The target was the bacterial small ribosomal subunit protein bS6.

Target sequence: MPLYEHVMIARQDLSNTQAEGLIEHFGTVLSDNGGKLVDHEYWGVKTMAYKINKNRKGHYAFLRSDAPAPAVHEMERLMRLHDDVMRVLTIKVDEHAELPSVQMQKREERGDRRERR

Starting nanobody, numbered sequentially along its chain: QVQLVESGGGLVQAGGSLRLSCAASGSGFIVYYSGWYRQAPGKERELVAAIRIFGRIKYADSVKGRFTISRDNAKNTVYLQMNSLKPEDTAVYYCNFRLFELSDDDLSLESYWGKGTPVTVSS

This is the structural model for those sequences.
Amino acid sequence: MPLYEHVMIARQDLSNTQAEGLIEHFGTVLSDNGGKLVDHEYWGVKTMAYKINKNRKGHYAFLRSDAPAPAVHEMERLMRLHDDVMRVLTIKVDEHAELPSVQMQKREERGDRRERR
Amino acid sequence: QVQLVESGGGLVQAGGSLRLSCAASGSGFIVYYSGWYRQAPGKERELVAAIRIFGRIKYADSVKGRFTISRDNAKNTVYLQMNSLKPEDTAVYYCNFRLFELSDDDLSLESYWGKGTPVTVSS
């Protein structure tokens, strides 16, 4: 299936837990439509270059998906309609295959940890 | 306005080491991709090493095991540690950042290039 990466910016007033809950919610949207949320990274609250609906800051999340285009389109449609989501950008990519976590796994644990997945 | 500041090049003997540095100045962006390319006289620019938002790293085959790319997210800075340098590594080295940028209407992915840092490896 095609590979995608996404940036989502959520409104400032959410807690970190609520923002991470949005990621889980949209992961469920992908799986309900035949796709999969492969991985994500929550970047926390960041100051934005422009105010959006009186928000100077937003919760930034990065998502990696393996999904058919209709599933991605549905997720994006729901993101753009969601009261808590201010911006979304989707990029079709060629590479999810190499895991960024390999370096993090090496730094924290060595050798056998990939095998436990 | 985003500006890239490169440093760390110069002249070194074969077998030596250099560390290149490139910082993206400014605010209001997220680094999606940072990497190093090089161009020797008479040749096309080629990828040396790149690191993406989740820390996914790619190296050119010619530098694997000798070069290490790393990043400091707090400083929006990418580094290239170049060990066991060979005359064939002589080139101008360019950093490249691809940044998620928020504008008044949109969120977009924009690409920026450094001006280049000469590296000369003498035999």
């Amino acid at each position: 299936m095609p590979l995608y990466e996404h940036v989502m910016i959520a409104r400032q007033d959410l807690s970190n837990t609520q923002a991470e809950g949005l990621i889980e919610h949209f992961g469920t949207v992908l799986s309900d439509n035949g796709g999969k949320l492969v991985d994500h990274e929550y970047w926390g609250v960041k100051t934005m270059a422009y105010k959006i609906n009186k928000n100077r800051k937003g919760h930034y999340a990065f998502l990696r998906s393996d999904a058919p285009a209709p599933a991605v389109h549905e997720m994006e449609r729901l993101m753009r309609l969601h009261d808590d989501v201010m911006r979304v950008l989707t990029i079709k990519v060629d590479e999810h295959a190499e895991l960024p976590s390999v370096q993090m796994q090496k730094r924290e644990e060595r050798g056998d940890r990939r095998e436990r997945r | 306005q985003v500006q890239l500041v490169e440093s760390g090049g110069g002249l070194v003997q074969a077998g030596g080491s250099l560390r290149l540095s490139c910082a993206a100045s400014g605010s209001g962006f997220i680094v999606y991709y940072s990497g190093w390319y090089r161009q020797a006289p008479g040749k096309e620019r080629e990828l040396v090493a790149a690191i993406r938002i989740f820390g996914r790293i790619k190296y050119a085959d010619s530098v694997k095991g000798r070069f290490t790319i790393s990043r400091d997210n707090a400083k929006n800075t990418v580094y290239l540690q170049m060990n066991s340098l060979k005359p064939e590594d002589t080139a101008v080295y360019y950093c490249n950042f691809r940044l998620f940028e928020l504008s008044d209407d949109d969120l977009s992915l924009e690409s920026y290039w450094g001006k280049g840092t000469p590296v000369t490896v003498s035999s």

Every structure and binding verdict here came from computation, not experiment.

Round 1 made the swaps Y32V and F54Y, and the prediction, in brief, was far worse binding. In the starting design, Tyr32 of CDR1 hydrogen-bonded to the target's Glu5 and lay against its Phe62 and Ile91, while Phe54 of CDR2 met the target's Glu41, Phe62, Arg64 and Pro100. The variant had no reliable pose. Valine cannot supply that hydrogen bond, though either swap could have been responsible. The starting design remained the current lead.

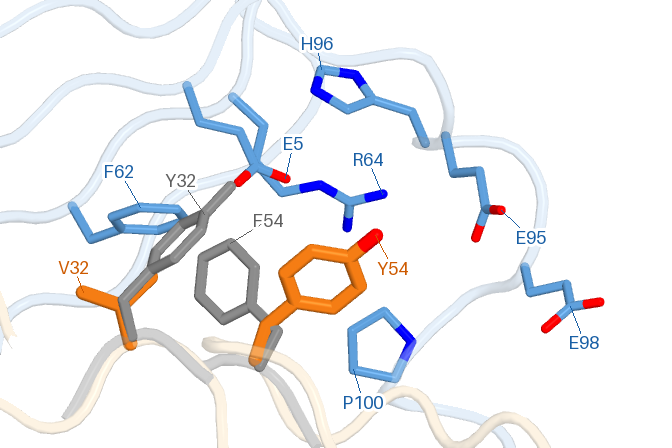
Y32V and F54Y on the earlier pose near target Glu5, Phe62 and Arg64, with old side chains gray, new ones orange and target residues blue. These views use one predicted model apiece and draw its polar contacts as dashes; some don't hold up in repeat predictions, and the text doesn't count them.

In round 2, the K58T and L102V variant looked like neither a better nor a worse predicted binder than the current lead. Position 58 in CDR2 had no lasting contact either way. In CDR3, the shorter Val102 kept the target's Met48 and Ile52 but lost its Arg87, which gained a backbone hydrogen bond from binder Ser103. Gains and losses may have cancelled, and neither swap was kept.

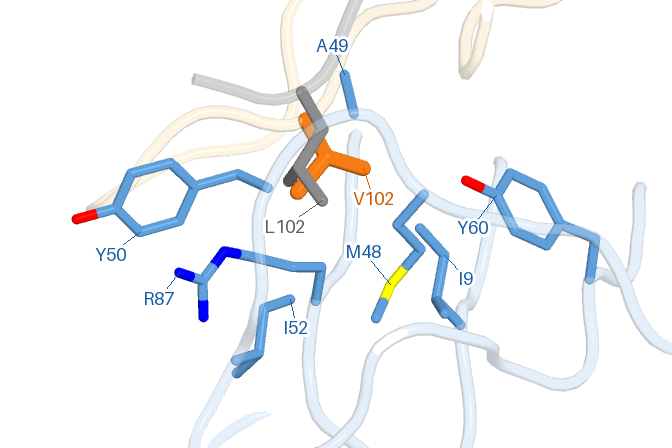
L102V beside target Met48, Ile52 and Arg87.

Round 3 combined I57V, L107R, S108A and L109I, which seemed to hurt predicted binding badly. No dependable pose emerged. Binder Ile57 and Ser108 had made little or no contact, but in CDR3 Leu107 had rested on the target's Val7, Ile9, Arg87 and Leu89, and Leu109 on its Ile91. A positive charge on that largely nonpolar patch, beside another arginine, was a plausible cause.

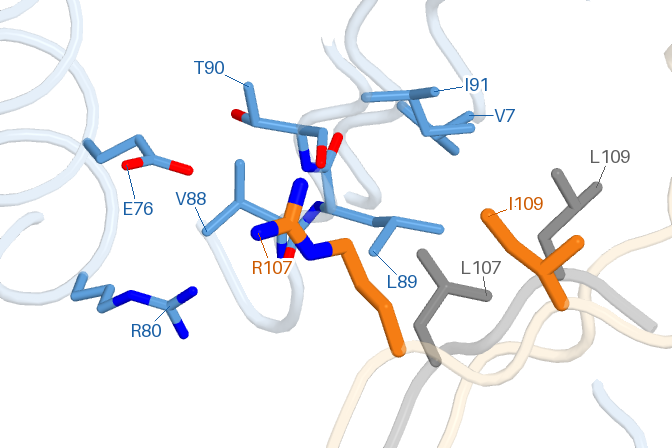
L107R and L109I on the earlier pose, near target Val7, Leu89 and Ile91.

For Y32H and F54N in round 4, the computed verdict was much worse, with no trustworthy pose. Both swaps put smaller, more polar side chains where large rings had covered the target's Phe62, probably sacrificing nonpolar contact.

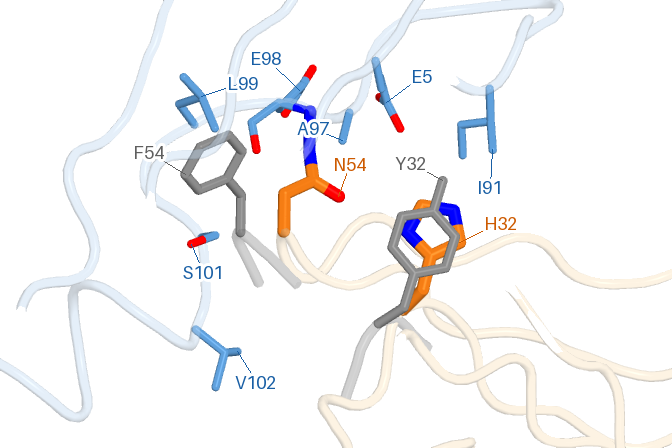
Y32H and F54N with target Glu5 and Ile91.

The round 5 variant, G28N, Y32V, F54Y and D105T, looked like a far weaker predicted binder than the current lead. Binder Gly28 had only grazed the target's Thr47 and Ala49, and Asp105 its Arg87. Changing these peripheral residues did not rescue the pair from round 1, and the pose was again unresolved.

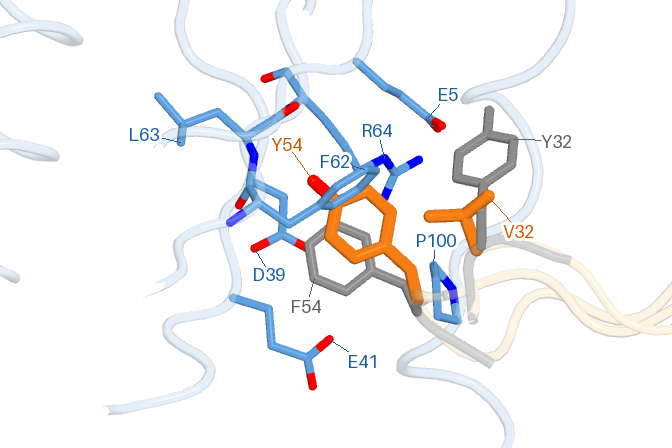
Y32V and F54Y on the earlier pose, near target Glu5, Glu41, Phe62 and Arg64.

Round 6 brought R52N, R56D, R98L and D104E, which seemed to help predicted binding. The pose moved. In CDR2, Arg52 and Arg56 had both formed salt bridges with the target's Glu95; now Asp56 paired with the target's Arg64, which Asn52 merely brushed. In CDR3, Glu104 retained the contact with target Tyr50 and added a backbone hydrogen bond to target Arg87, while Leu98 made only faint contact. Trading one charge partner for another may have seated the binder better, though no swap was tested alone. All four were carried into the new lead.

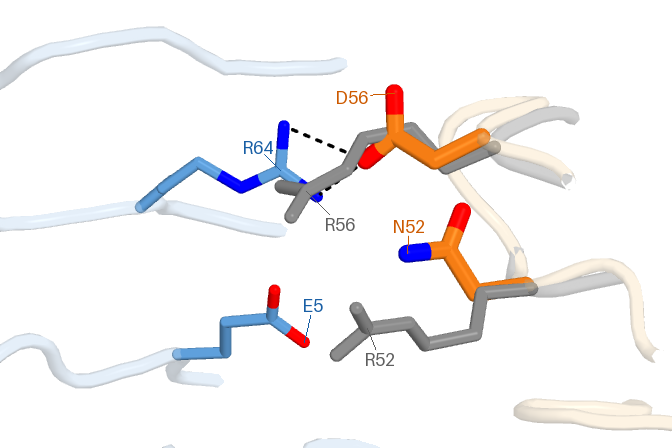
R52N and R56D near target Glu5 and Arg64, with the old binder laid onto the new pose.

In a word, the prediction for I53M and F100M in round 7 was worse. Met53 in CDR2 touched the target's Trp43 and Phe62, as isoleucine had. Met100 in CDR3 kept the target's Val7, Phe62 and Leu89 but lost its Ile91, suggesting that a flexible chain covered this hydrophobic surface less well than a broad ring. The current lead stood.

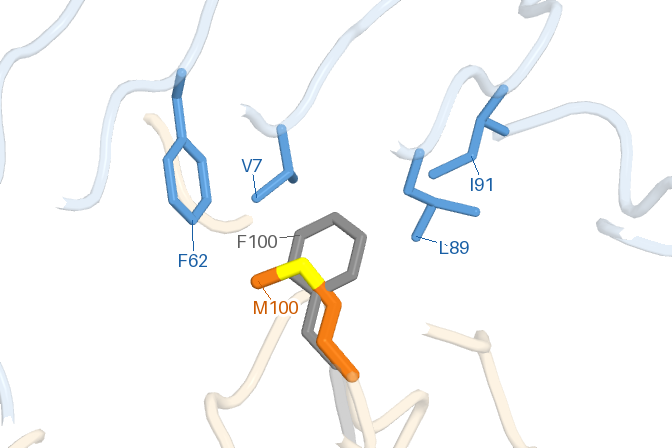
F100M among target Val7, Phe62, Leu89 and Ile91.

With Y32F and L107N, the round 8 variant looked like a much poorer binder in the model, and it had no settled pose. Phenylalanine lacked the hydroxyl for bonding to the target's Glu5, and asparagine brought a polar amide to the site by the target's Val7 and Leu89. Either could explain the decline.

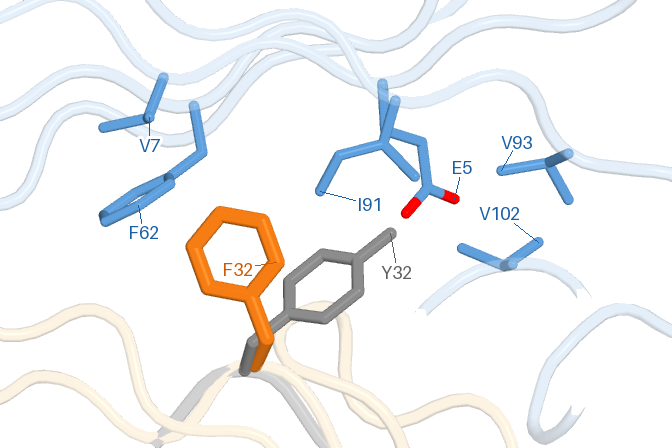
Y32F on the earlier pose, near target Glu5, Phe62 and Ile91.

Round 9 tried Y33F, L102F, S103R and L109F, which seemed to damage predicted binding severely. Binder Tyr33 had touched the target's Glu98 and Leu99, Leu102 its Met48 and Ile52, and Leu109 its Ile91, while Ser103 had skimmed its Tyr50. Three bulkier side chains may have crowded CDR3, but without a credible pose this remained conjecture.

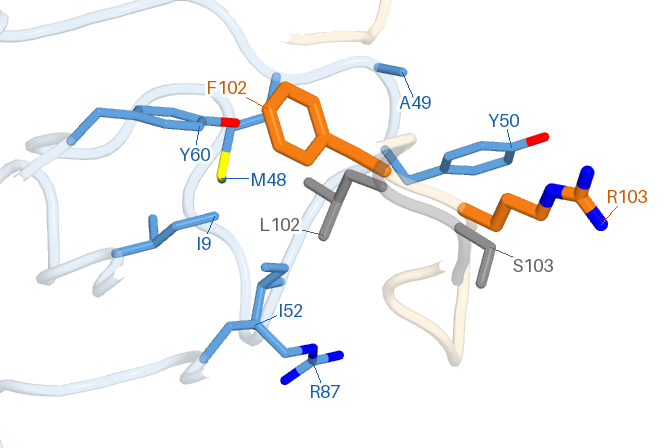
L102F and S103R on the earlier pose, near target Met48, Tyr50 and Ile52.

The computed verdict on K58S, L107W, L109D and E110R in round 10 was far worse, and the binder could not be placed reliably. Its Lys58 and Glu110 had contributed little contact. The likelier costs were an oversized ring at the site by target Val7 and Leu89, and a carboxylate replacing the leucine on target Ile91.

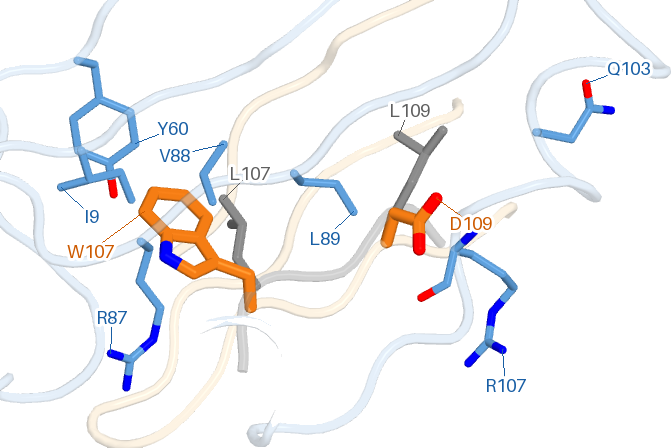
L107W and L109D on the earlier pose, near target Ile9, Arg87 and Leu89.

In round 11, the I53F and L107Q variant looked like a far worse predicted binder than the current lead. Binder Gln107 hydrogen-bonded to the backbone of target Val88 but gave up leucine's packing against Val7, Arg87 and Leu89. The larger Phe53 added the target's Glu41 to its contacts, while binder Phe100 lost the target's Phe62. The new contacts apparently did not repay the lost hydrophobic ones.

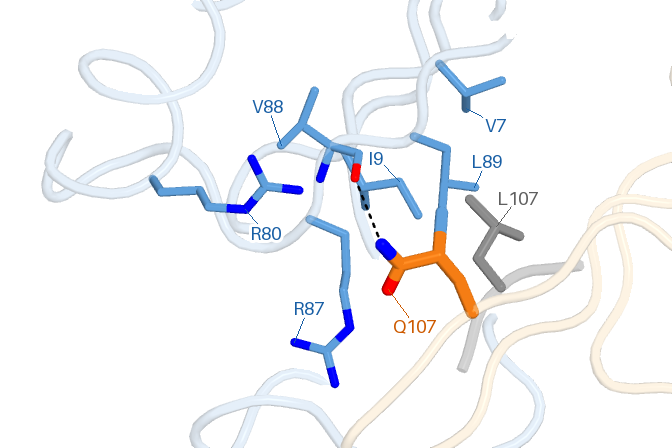
L107Q near target Val7, Arg87, Val88 and Leu89.

Round 12 paired L98Y with E104D, which seemed to hurt predicted binding. Binder position 98 lost only a glancing touch on target Leu99, and Asp104 kept both the contact with target Tyr50 and the backbone bond to target Arg87. The contacts did not explain the drop, and the swaps were discarded.

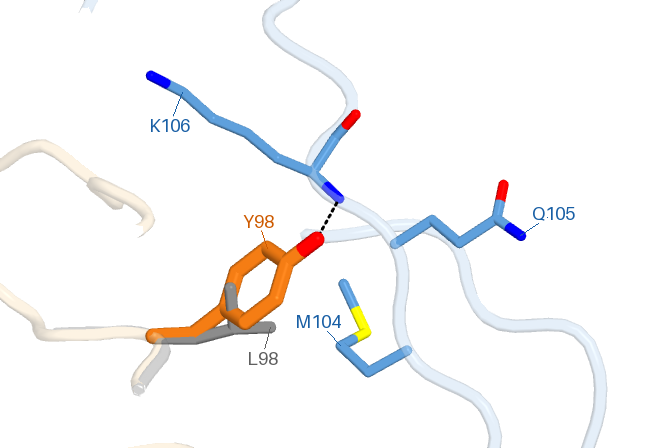
L98Y with target Met104, Gln105 and Lys106, the old binder laid onto the new pose.

For I30V and L102V in round 13, the one-word prediction was better. Val30 in CDR1 kept the target's Trp43, Tyr60 and Phe62 and added its Lys46, while binder Val102 held the target's Met48 and Ile52 as leucine had. The pose shifted, and binder Gly28 formed a backbone-to-backbone hydrogen bond with target Ala49. Smaller side chains may have let the loops settle closer. L102V had been part of a neutral pair in round 2, so it could not be credited alone. Both swaps entered the current lead.

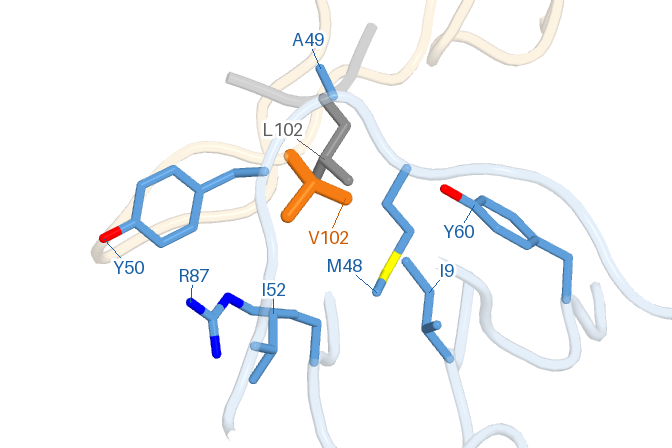
L102V near target Met48, Tyr50 and Ile52.

The Y33R and I53V variant of round 14 looked like a better predicted binder than the current lead, and replaced it. Arg33 in CDR1 gave up tyrosine's contact with target Leu99 and found no stable partner, whereas Val53 still met the target's Trp43 and Phe62. As the pose adjusted, binder Phe54 gained target Leu63. Trimming position 53 may have helped its neighbor fit, although the two swaps were not separated.

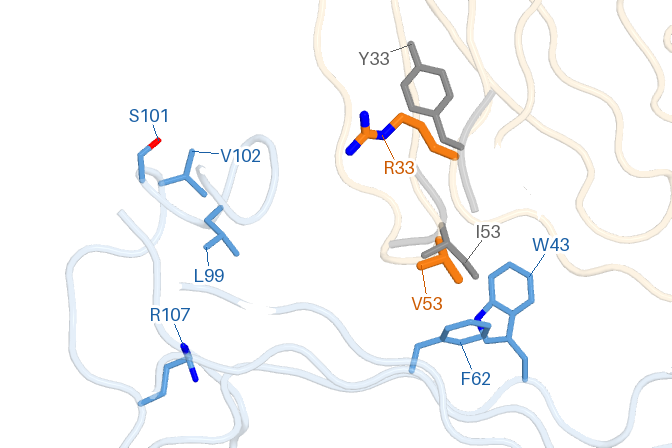
Y33R and I53V with target Trp43, Phe62 and Leu99.

Round 15 introduced V53I, D56R, V102L and D106E, which seemed to weaken predicted binding. The first three restored starting residues. Binder Arg56 paired with target Glu95 in place of aspartate's bridge to Arg64. Binder Leu102 gained the target's Ile9 and Arg87, and Ile53 traded the target's Phe62 for its Ser101 and a backbone bond to its Val102. Binder Glu106 stayed marginal. In the altered pose, binder Gly28 lost its bond to target Ala49, and Phe54 left the target's His40 and Glu41 for its Ala97 and Leu99. Those losses probably outweighed the gains, and the current lead was retained.

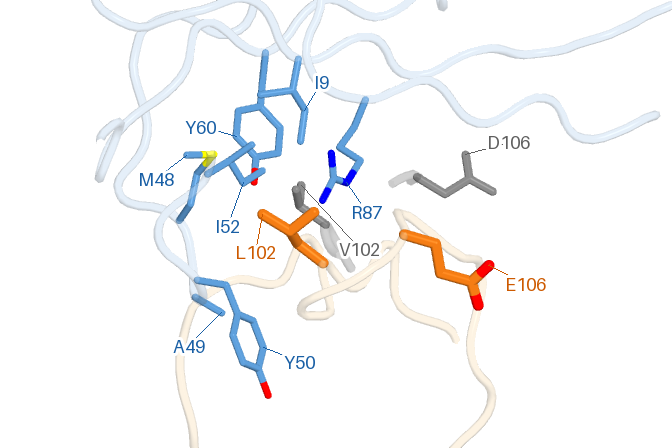
V102L and D106E near target Ile9, Met48, Ile52 and Arg87, with the old binder laid onto the new pose.

Summed up in a word, K58N and S103T in round 16 were predicted to be worse. Binder Asn58, like lysine, hardly engaged the target. Binder Thr103 gained a backbone hydrogen bond to target Arg87, but the pose moved and binder Leu107 lost target Val88, a possible reason for the decline. Neither swap was kept.

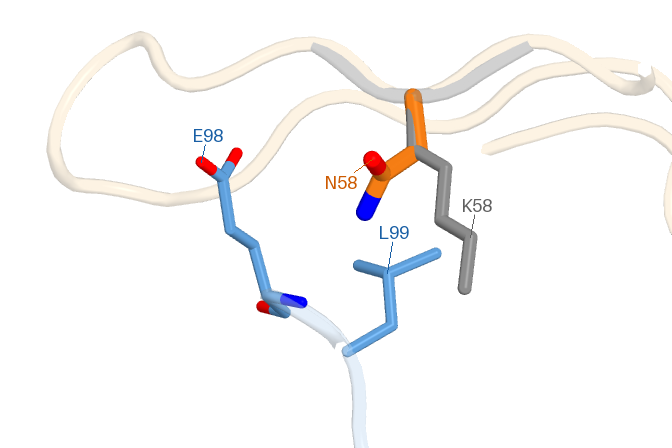
K58N near target Glu98 and Leu99, with the old binder laid onto the new pose.

The best design overall came from round 14 and carried I30V, Y33R, R52N, I53V, R56D, R98L, L102V and D104E. It was predicted to bind far better than the start, with moderate confidence in the modelled interface.

Final sequence: QVQLVESGGGLVQAGGSLRLSCAASGSGFVVYRSGWYRQAPGKERELVAAINVFGDIKYADSVKGRFTISRDNAKNTVYLQMNSLKPEDTAVYYCNFLLFEVSEDDLSLESYWGKGTPVTVSS

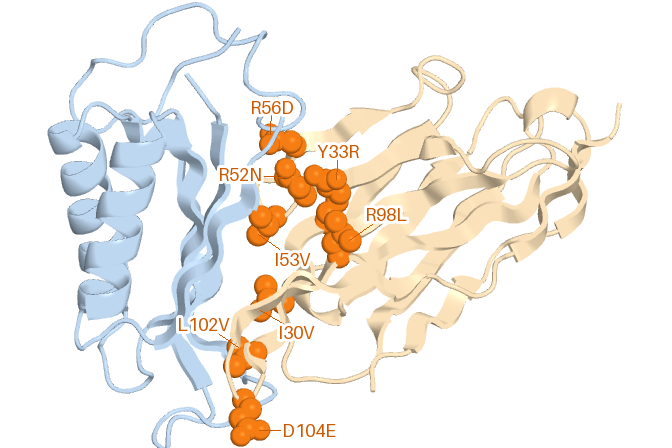
The whole final complex, with the target pale blue, the binder pale orange and side chains that differ from the start as orange spheres.

The predictions favored a binder that covered the nonpolar face of the target's strands with closely fitting side chains. Binder Phe100 spanned the target's Val7, Phe62, Leu89 and Ile91, Leu107 lay on its Val7, Ile9 and Arg87 through Leu89, and Leu109 met its Ile91. Binder Phe54 supplied a second broad ring around the target's Glu41, Phe62 and Arg64. Compact valines suited binder positions 30 and 53, against target Trp43 and Phe62, and position 102, against target Met48 and Ile52.

The favored polar links ran from binder Tyr32 to target Glu5, from binder Asp56 to target Arg64, and from the backbones of binder Gly28 and Glu104 to target Ala49 and Arg87, respectively. The predictions disfavored replacing the binder's Tyr32, Phe54, Phe100 or Leu109, putting polar, charged or bulky residues at 107, and enlarging 53 or 102. Because swaps always came in groups, these preferences remained inferences, but an added hydrogen bond did not appear to compensate for lost hydrophobic packing.